Reshaping a nanobody against citrate lyase acyl carrier protein

The target is citrate lyase acyl carrier protein: MKIVKESLAGTFESSDLLVKVAPADGKLTVVINSEVIKQFGHQIKQVVNDTLKELGVQEGTIIVDDKGALDCVIRARVQSAVLRATDGQQIEWEKL

The starting binder is a nanobody: QVQLQESGGGLVQPGSSLRLSCAASGFTFRDYAMHWVRQAPGKGPEWVSIIVDRGGLSNYATSVKGRFSISRDNPSKTLYLQMNSLRPEDSAVYYCARTDESIVIPGDGFVELDYRGQGTQVTVSS

Structure prediction before any mutation:
């Protein structure tokens, strides 16, 4: 998938995260800011990167502002932000 | 050769505002997300803010949300940080930065710097 516009998903609330995505050419940059980063930083980075790999995202800027979300919530918010930035039009085309 | 030059720092009273600037050269500025980081004496670098290459999306450390605003002007290759409601704990050397790799910003704000300028001193003191 290719990120072609800015989007966001999630909230600033505890046990959630906010994911923001923006287009970038030739680079994949992931910036993770988390309240629990010292204990779970490697795990959070792994979940975000695995999710982006599963979606086939090879370029873009992904900004994660985590307030202690579970891995399944992290995955869901990354998926939603990327899909809103890439596939909203493709999904609509496929329906026709 | 990548060059970044920060300016606009100074000595100010609590509650004051400052606007920092960063002049970039030696790379295609508009193709890179840019960061502000700061380092107080005796502490490691603390990430402050990011702005995406096209300027529409930004994020901030919890300690500065609502008080600081990052912006960029791609034609002039200049990055800005508007700092409002300054507090003594904002006193630090401020650096603009470009990174070529993904980063994980720890909850205490520490981050490794790549491609940064010389910094500009901000001192907030009664």
């Amino acid at each position: 998938m290719k990120i072609v516009k800015e989007s966001l998903a999630g909230t600033f609330e505890s046990s959630d995260l906010l994911v923001k995505v923006a287009p970038a050419d030739g680079k994949l940059t992931v910036v993770i800011n988390s309240e629990v980063i010292k204990q779970f930083g490697h795990q959070i980075k792994q979940v975000v990167n695995d999710t982006l790999k599963e979606l086939g995202v090879q370029e873009g800027t992904i900004i994660v502002d985590d307030k202690g979300a579970l891995d399944c919530v992290i995955r869901a918010r990354v998926q939603s932000a990327v899909l809103r930035a890439t596939d909203g039009q493709q999904i609509e085309w496929e329906k026709l | 050769q990548v060059q970044l030059q920060e300016s606009g720092g100074g000595l100010v009273q609590p509650g004051s505002s400052l606007r920092l600037s960063c002049a970039a050269s030696g790379f295609t500025f508009r193709d890179y997300a840019m960061h502000w980081v700061r380092q107080a004496p005796g502490k490691g670098p603390e990430w402050v803010s990011i702005i995406v290459d096209r300027g529409g999306l930004s994020n901030y450390a919890t300690s500065v949300k609502g008080r600081f605003s990052i912006s960029r002007d791609n034609p002039s290759k200049t990055l800005y940080l508007q700092m409002n409601s300054l507090r003594p704990e904002d006193s630090a050397v401020y650096y603009c930065a470009r990174t070529d790799e993904s980063i994980v910003i720890p909850g205490d704000g520490f981050v490794e710097l790549d491609y940064r300028g010389q910094g500009t001193q901000v001192t907030v003191s009664s």

The site spans target strands that include Lys20 to Ala22, Leu28 to Ser34 and Thr61 to Asp65, their adjoining loops, and a helix running through Lys38 to Asn49. At the start, the binder's CDR2 loop rests on the strands, while CDR3 lies along target Val30 to Asn33 and reaches toward the helix. Residues are numbered sequentially along each chain, not by an antibody convention. All structures and effects on binding are a prediction model's estimates, presumably reasonable but not measured. Each mutant is made from, and compared with, the best design so far, called the baseline.

Computed against the starting baseline, S102E+P106V is positive for binding. In CDR3, Pro106 only grazes target Ile37, whereas Val106 forms backbone hydrogen bonds with target Ile32 and Ser34 and rests against Asn33. Proline has no amide hydrogen to donate, so replacing it plausibly extends the pairing with the target strand. Binder Glu102 also pairs with the backbone of target Val30, and binder Glu101 gains a salt bridge to target Lys45. Neither mutation can be credited alone, and both are carried forward.

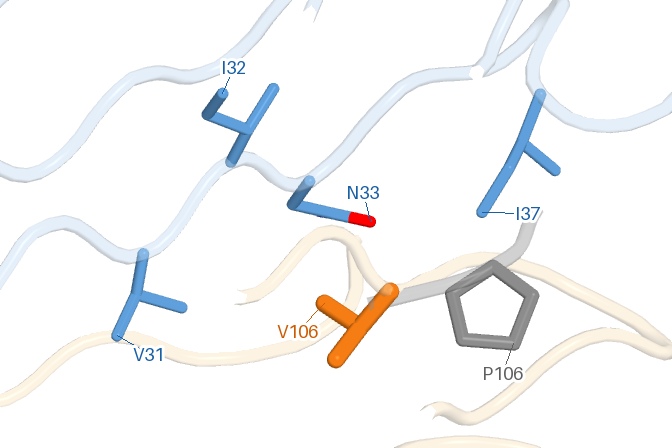
P106V beside target Val31, Ile32, Asn33 and Ile37, with the old side chain gray, the new one orange and the target's residues blue. Throughout, dashed lines are the polar contacts of just the one model drawn; a bond that most other predictions lack is treated as absent in the text.

The binder with V106N is predicted to underperform the baseline. The mutant cannot be placed reliably on the target, so there are no new contacts to inspect. Asparagine has the same backbone donor as valine, which suggests that the side chain matters too, perhaps through valine's preference for an extended strand.

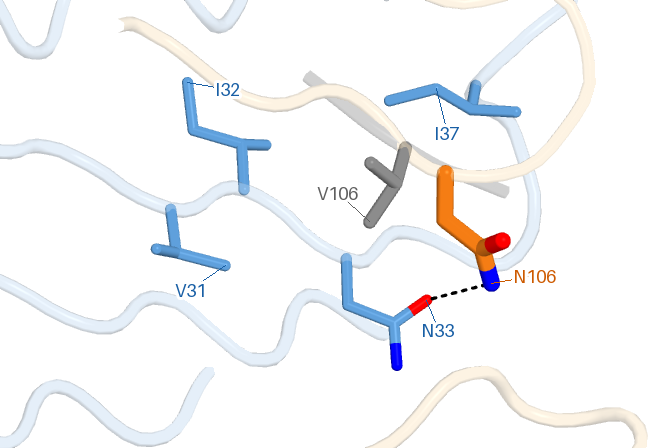
V106N with target Val31, Ile32, Asn33 and Ile37.

In the presence of G56V+E102D, modelled binding appears diminished. Binder Val56 touches target Glu6, where glycine has no lasting contact, and binder Asp102 keeps the backbone bond to target Val30. These contacts do not explain the decline, which could come from either mutation.

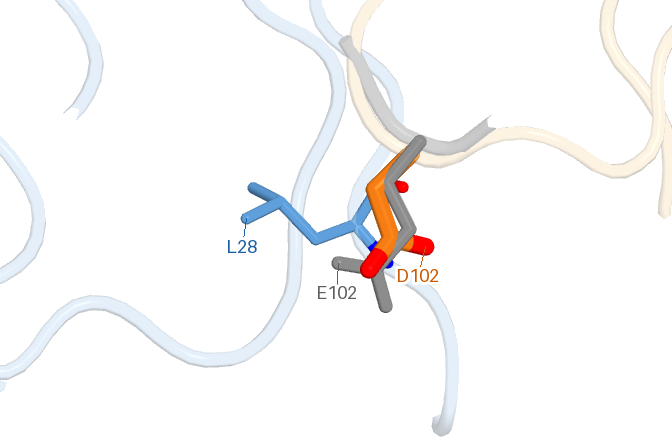
E102D with target Leu28.

The predicted binding verdict on S58D is steady. Binder Ser58 only brushes target Ile63, and Asp58 only brushes target Lys20. The position seems too peripheral for an added charge to matter, and the baseline keeps serine.

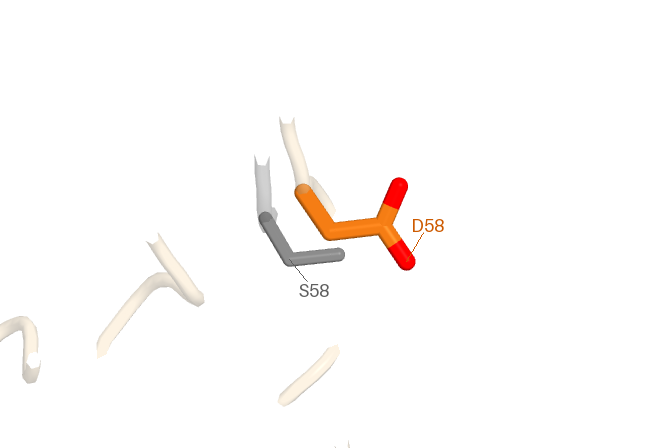
S58D, with no target residue near enough to be drawn.

When I103W is introduced into the baseline, predicted binding is greatly improved. Ile103 in CDR3 lies against target Val30, Lys45 and Asn49. Tryptophan keeps these neighbors and also reaches Ile32 and Val48, so its broad ring probably fills the space between strand and helix more completely. CDR2 gains contacts as well, including a hydrogen bond from binder Asn59 to target Lys20. Although binder Glu101 loses its salt bridge to target Lys45, this mutant becomes the baseline.

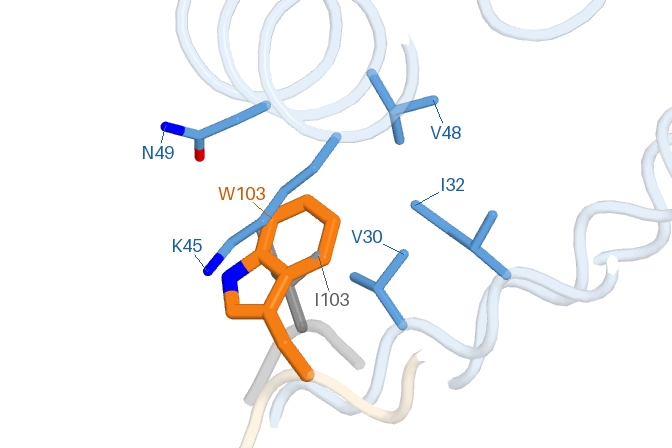
I103W among target Val30, Ile32, Lys45, Val48 and Asn49.

Computed against the baseline, V104N+V106F is strongly negative for binding. Both new CDR3 residues keep their backbone bonds to the target strand, but Phe106 leans on target Val31 where valine meets Asn33. Elsewhere, binder Ile50, Thr99 and Phe110 lose touch with target Ile63, Thr29 and Ile37, respectively. A polar amide beside target Val31 may be unfavorable, or the bulky ring may displace its neighbors. In either case, backbone pairing alone seems insufficient.

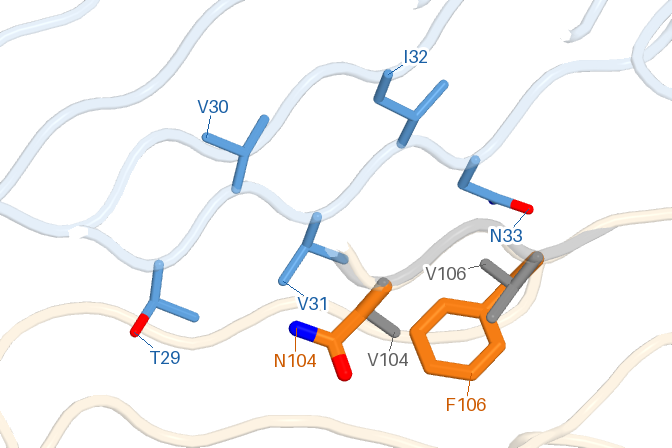
V104N+V106F along target Thr29 to Asn33.

The binder with L57D is expected to fall far short of the baseline. Leu57 in CDR2 covers a largely nonpolar patch made of target Val21, Ala22, Ile63 and the long side chain of Lys20. Aspartate forms a salt bridge with that lysine, but gives up the rest of the patch and sits near the like charge of target Glu6. The new ion pair apparently cannot repay the lost packing and the repulsion.

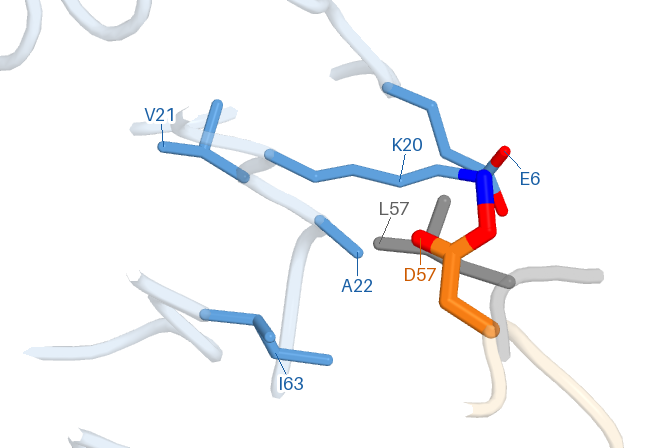
L57D with target Glu6, Lys20, Val21, Ala22 and Ile63.

In the presence of G109W, computed binding appears sharply diminished. Neither residue at this CDR3 position makes a lasting target contact. Yet binder Trp47 and Ile50 come away from target Asn33 and Val31, and binder Arg54 loses a salt bridge to target Asp25. The effect is presumably indirect: the loop may need glycine's small size or flexibility to hold its shape.

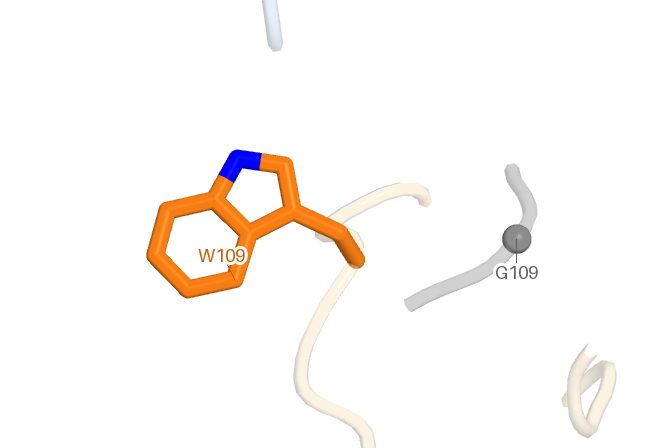
G109W, with the old binder laid onto the new pose and no target residue near enough to be drawn.

The predicted verdict on G55S+G107L is improved binding. Binder Gly55 has no lasting target contact, whereas Ser55 touches and hydrogen bonds to target Thr61. In CDR3, Gly107 merely skims the target, whereas Leu107 settles against Lys38 and Gly41 of its helix. Binder Asp53 also gains a salt bridge to target Lys27, while the one from binder Arg54 to target Asp25 is lost. Either new side chain could account for the gain, and both enter the baseline.

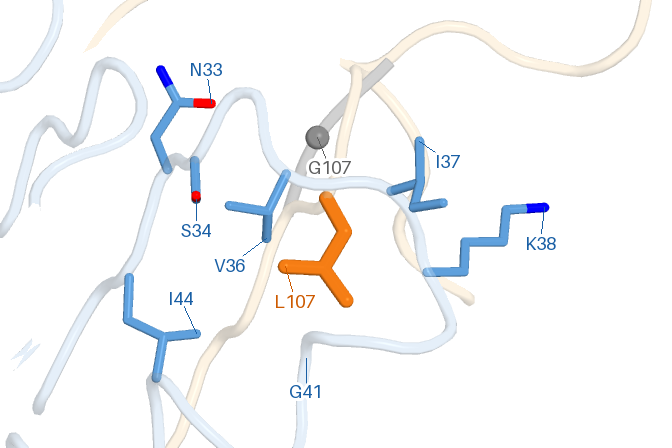
G107L with target Asn33, Ser34, Val36, Ile37, Lys38, Gly41 and Ile44.

When R54G+V106P is introduced into the baseline, modelled binding is greatly weakened. Arg54 in CDR2 lies against target Ala24 and Lys27 and hydrogen bonds to the backbone of Asp25, and glycine keeps none of this. Binder Pro106 forfeits valine's backbone bonds to target Ile32 and Ser34, consistent with its missing amide hydrogen and constrained ring. Both loops lose contacts, so the cost cannot be assigned to one.

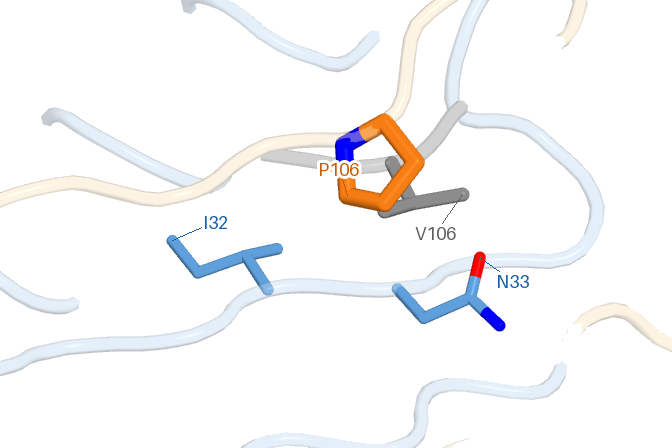
V106P with target Ile32 and Asn33.

Computed against the baseline, L57H+V106T is strongly negative for binding. In the baseline, binder Leu57 covers target Lys20, Ala22, Thr61 and Ile63, and binder Val106 pairs with the target strand. The mutant yields no trustworthy arrangement of the complex. Both replacements are more polar, which may be the difficulty, but there are no contacts to confirm it.

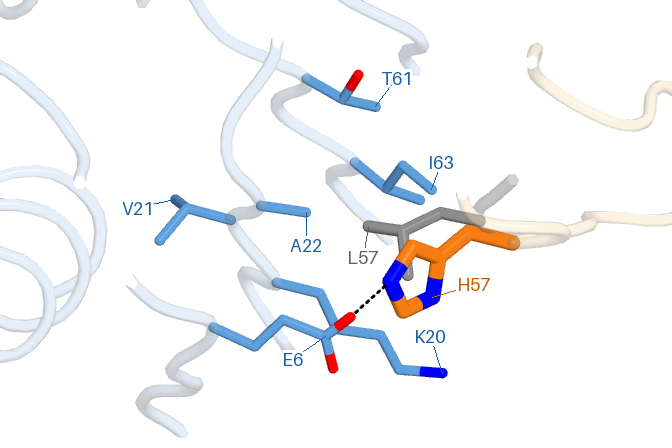
L57H with target Glu6, Lys20, Val21, Ala22, Thr61 and Ile63.

The binder with D31Q is predicted to bind less well than the baseline. This CDR1 residue hydrogen bonds to target Lys27 through its backbone, and glutamine preserves the bond, though binder Val52 slips off target Thr29. The direct contact does not explain the result. One possibility is that aspartate's negative charge helps near the lysine even without a salt bridge.

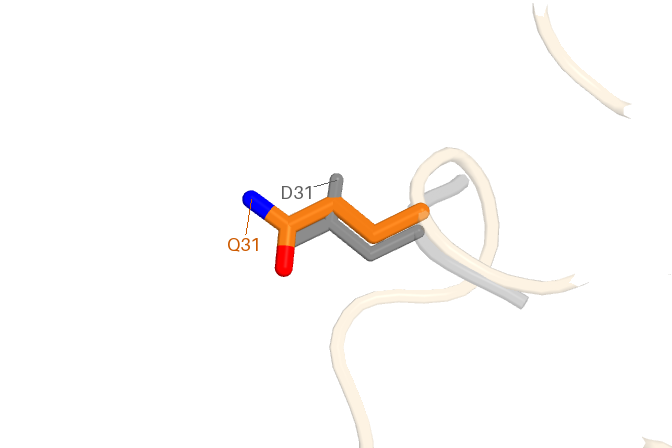
D31Q, with no target residue near enough to be drawn.

In the presence of L107V, predicted binding appears unaffected. Binder Leu107 touches target Lys38 and Gly41, while the shorter valine touches Val36, Ile37 and Lys38. One set of contacts seems to stand in for the other, suggesting some latitude in side chain size here. Leucine stays in the baseline.

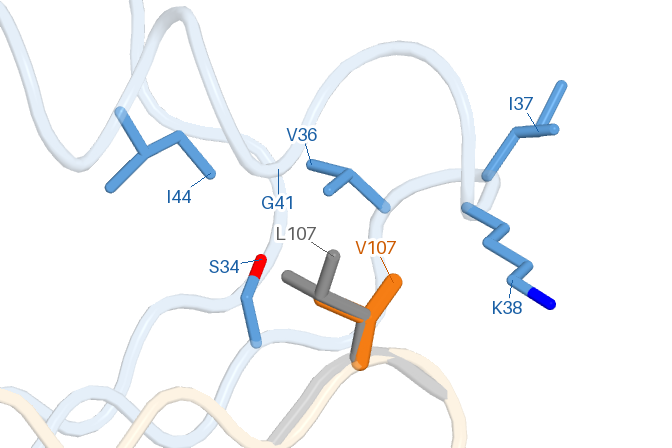
L107V with target Ser34, Val36, Ile37, Lys38, Gly41 and Ile44.

The computed verdict on E102T+W103I is much worse binding. Binder Thr102 keeps the backbone bond to target Val30 but lacks glutamate's contact with Leu28. Binder Ile103 still touches target Val30 and Lys45, but falls short of Ile32, Val48 and Asn49. Given the earlier result for I103W alone, removing the ring is probably a major cause, although threonine may contribute.

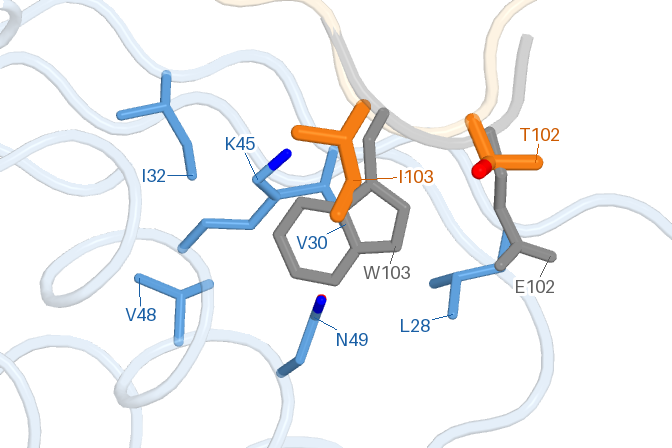
E102T+W103I with target Leu28, Val30, Ile32, Lys45, Val48 and Asn49.

When V52H+V104I is introduced into the baseline, binding is predicted to weaken severely. Binder Val52 sits against target Thr29 and Thr61, and binder Val104 lies on target Val31 while pairing with the backbone on either side of it. No dependable placement emerges for the mutant. Both replacements are larger, so crowding is plausible, but it cannot be traced to either position.

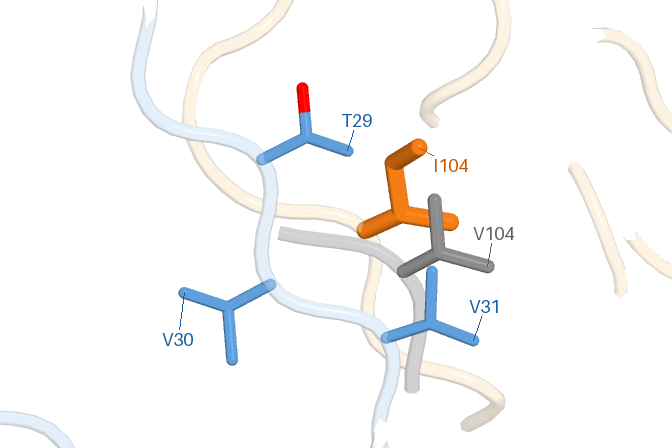
V104I with target Thr29, Val30 and Val31.

Computed against the baseline, D53K+E101M is strongly negative for binding. Asp53 in CDR2 forms a salt bridge with target Lys27, and lysine puts a like charge there instead. Binder Asp31 also loses its hydrogen bond to that target residue. Binder Glu101 only grazes target Thr29, and methionine finds no lasting partner. The charge reversal is the likelier cause, though this pair does not isolate it.

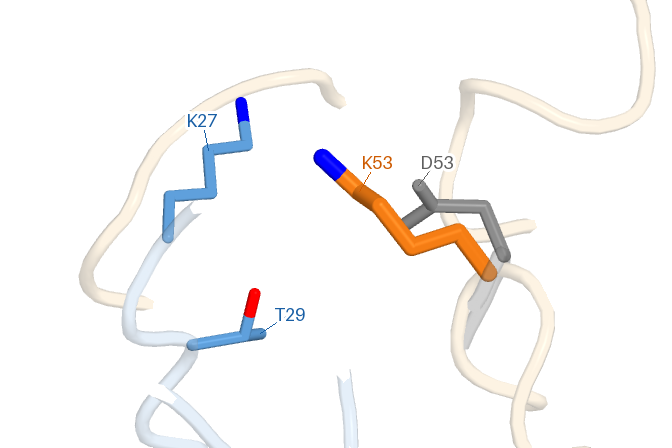
D53K with target Lys27 and Thr29.

The binder with D53T is expected to underperform the baseline by a wide margin. Threonine gives up the salt bridge to target Lys27 and only brushes Pro23. Binder Arg54 loses its packing against target Ala24 and Lys27, and binder Val52 leaves target Thr29. Since even a neutral replacement is costly, aspartate probably supplies an attraction that holds this part of CDR2 in place.

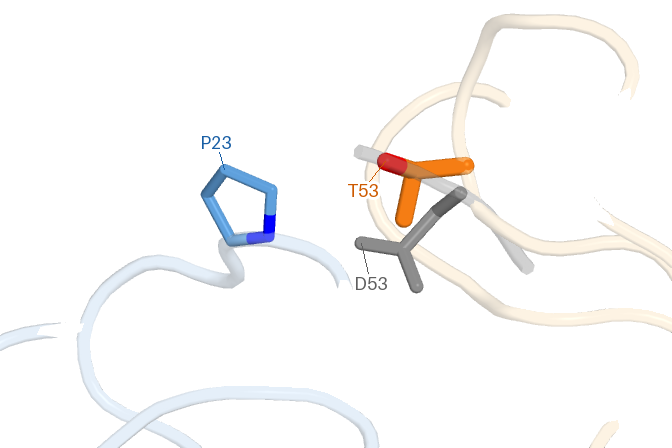
D53T near target Pro23, with the old binder laid onto the new pose.

The best design overall carries G55S+S102E+I103W+P106V+G107L. It is predicted to bind far better than the starting nanobody, and its interface is modelled with confidence.

Its sequence is: QVQLQESGGGLVQPGSSLRLSCAASGFTFRDYAMHWVRQAPGKGPEWVSIIVDRSGLSNYATSVKGRFSISRDNPSKTLYLQMNSLRPEDSAVYYCARTDEEWVIVLDGFVELDYRGQGTQVTVSS

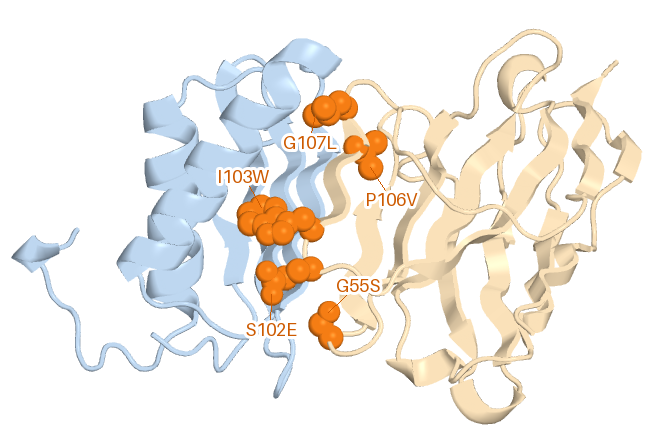
The whole final complex, with the target pale blue, the binder pale orange and the side chains that differ from the start as orange spheres.

The predictions favor a binder whose CDR3 pairs as a strand with target Val30, Ile32 and Ser34, using the backbone of binder positions 102, 104, 106 and 108. Valine is favored at 104 and 106, and glutamate is retained at 102, though its own contribution is never isolated. The intervening binder side chains face the target helix. Position 103 calls for a large aromatic residue, with tryptophan giving the clearest single gain, while 107 accepts either leucine or valine.

In CDR2, the predictions favor aspartate at 53 opposite target Lys27 and nonpolar leucine at 57 over target Ala22 and Ile63. Binder Val52, Arg54 and Ser55 are also worth keeping, on the weaker evidence of paired mutations. The binder changes to avoid are proline or a polar residue at 106, a negative charge at 57, loss of the aspartate at 31 or 53, and bulk in place of Gly109, which seems to matter despite making no lasting contact with the target.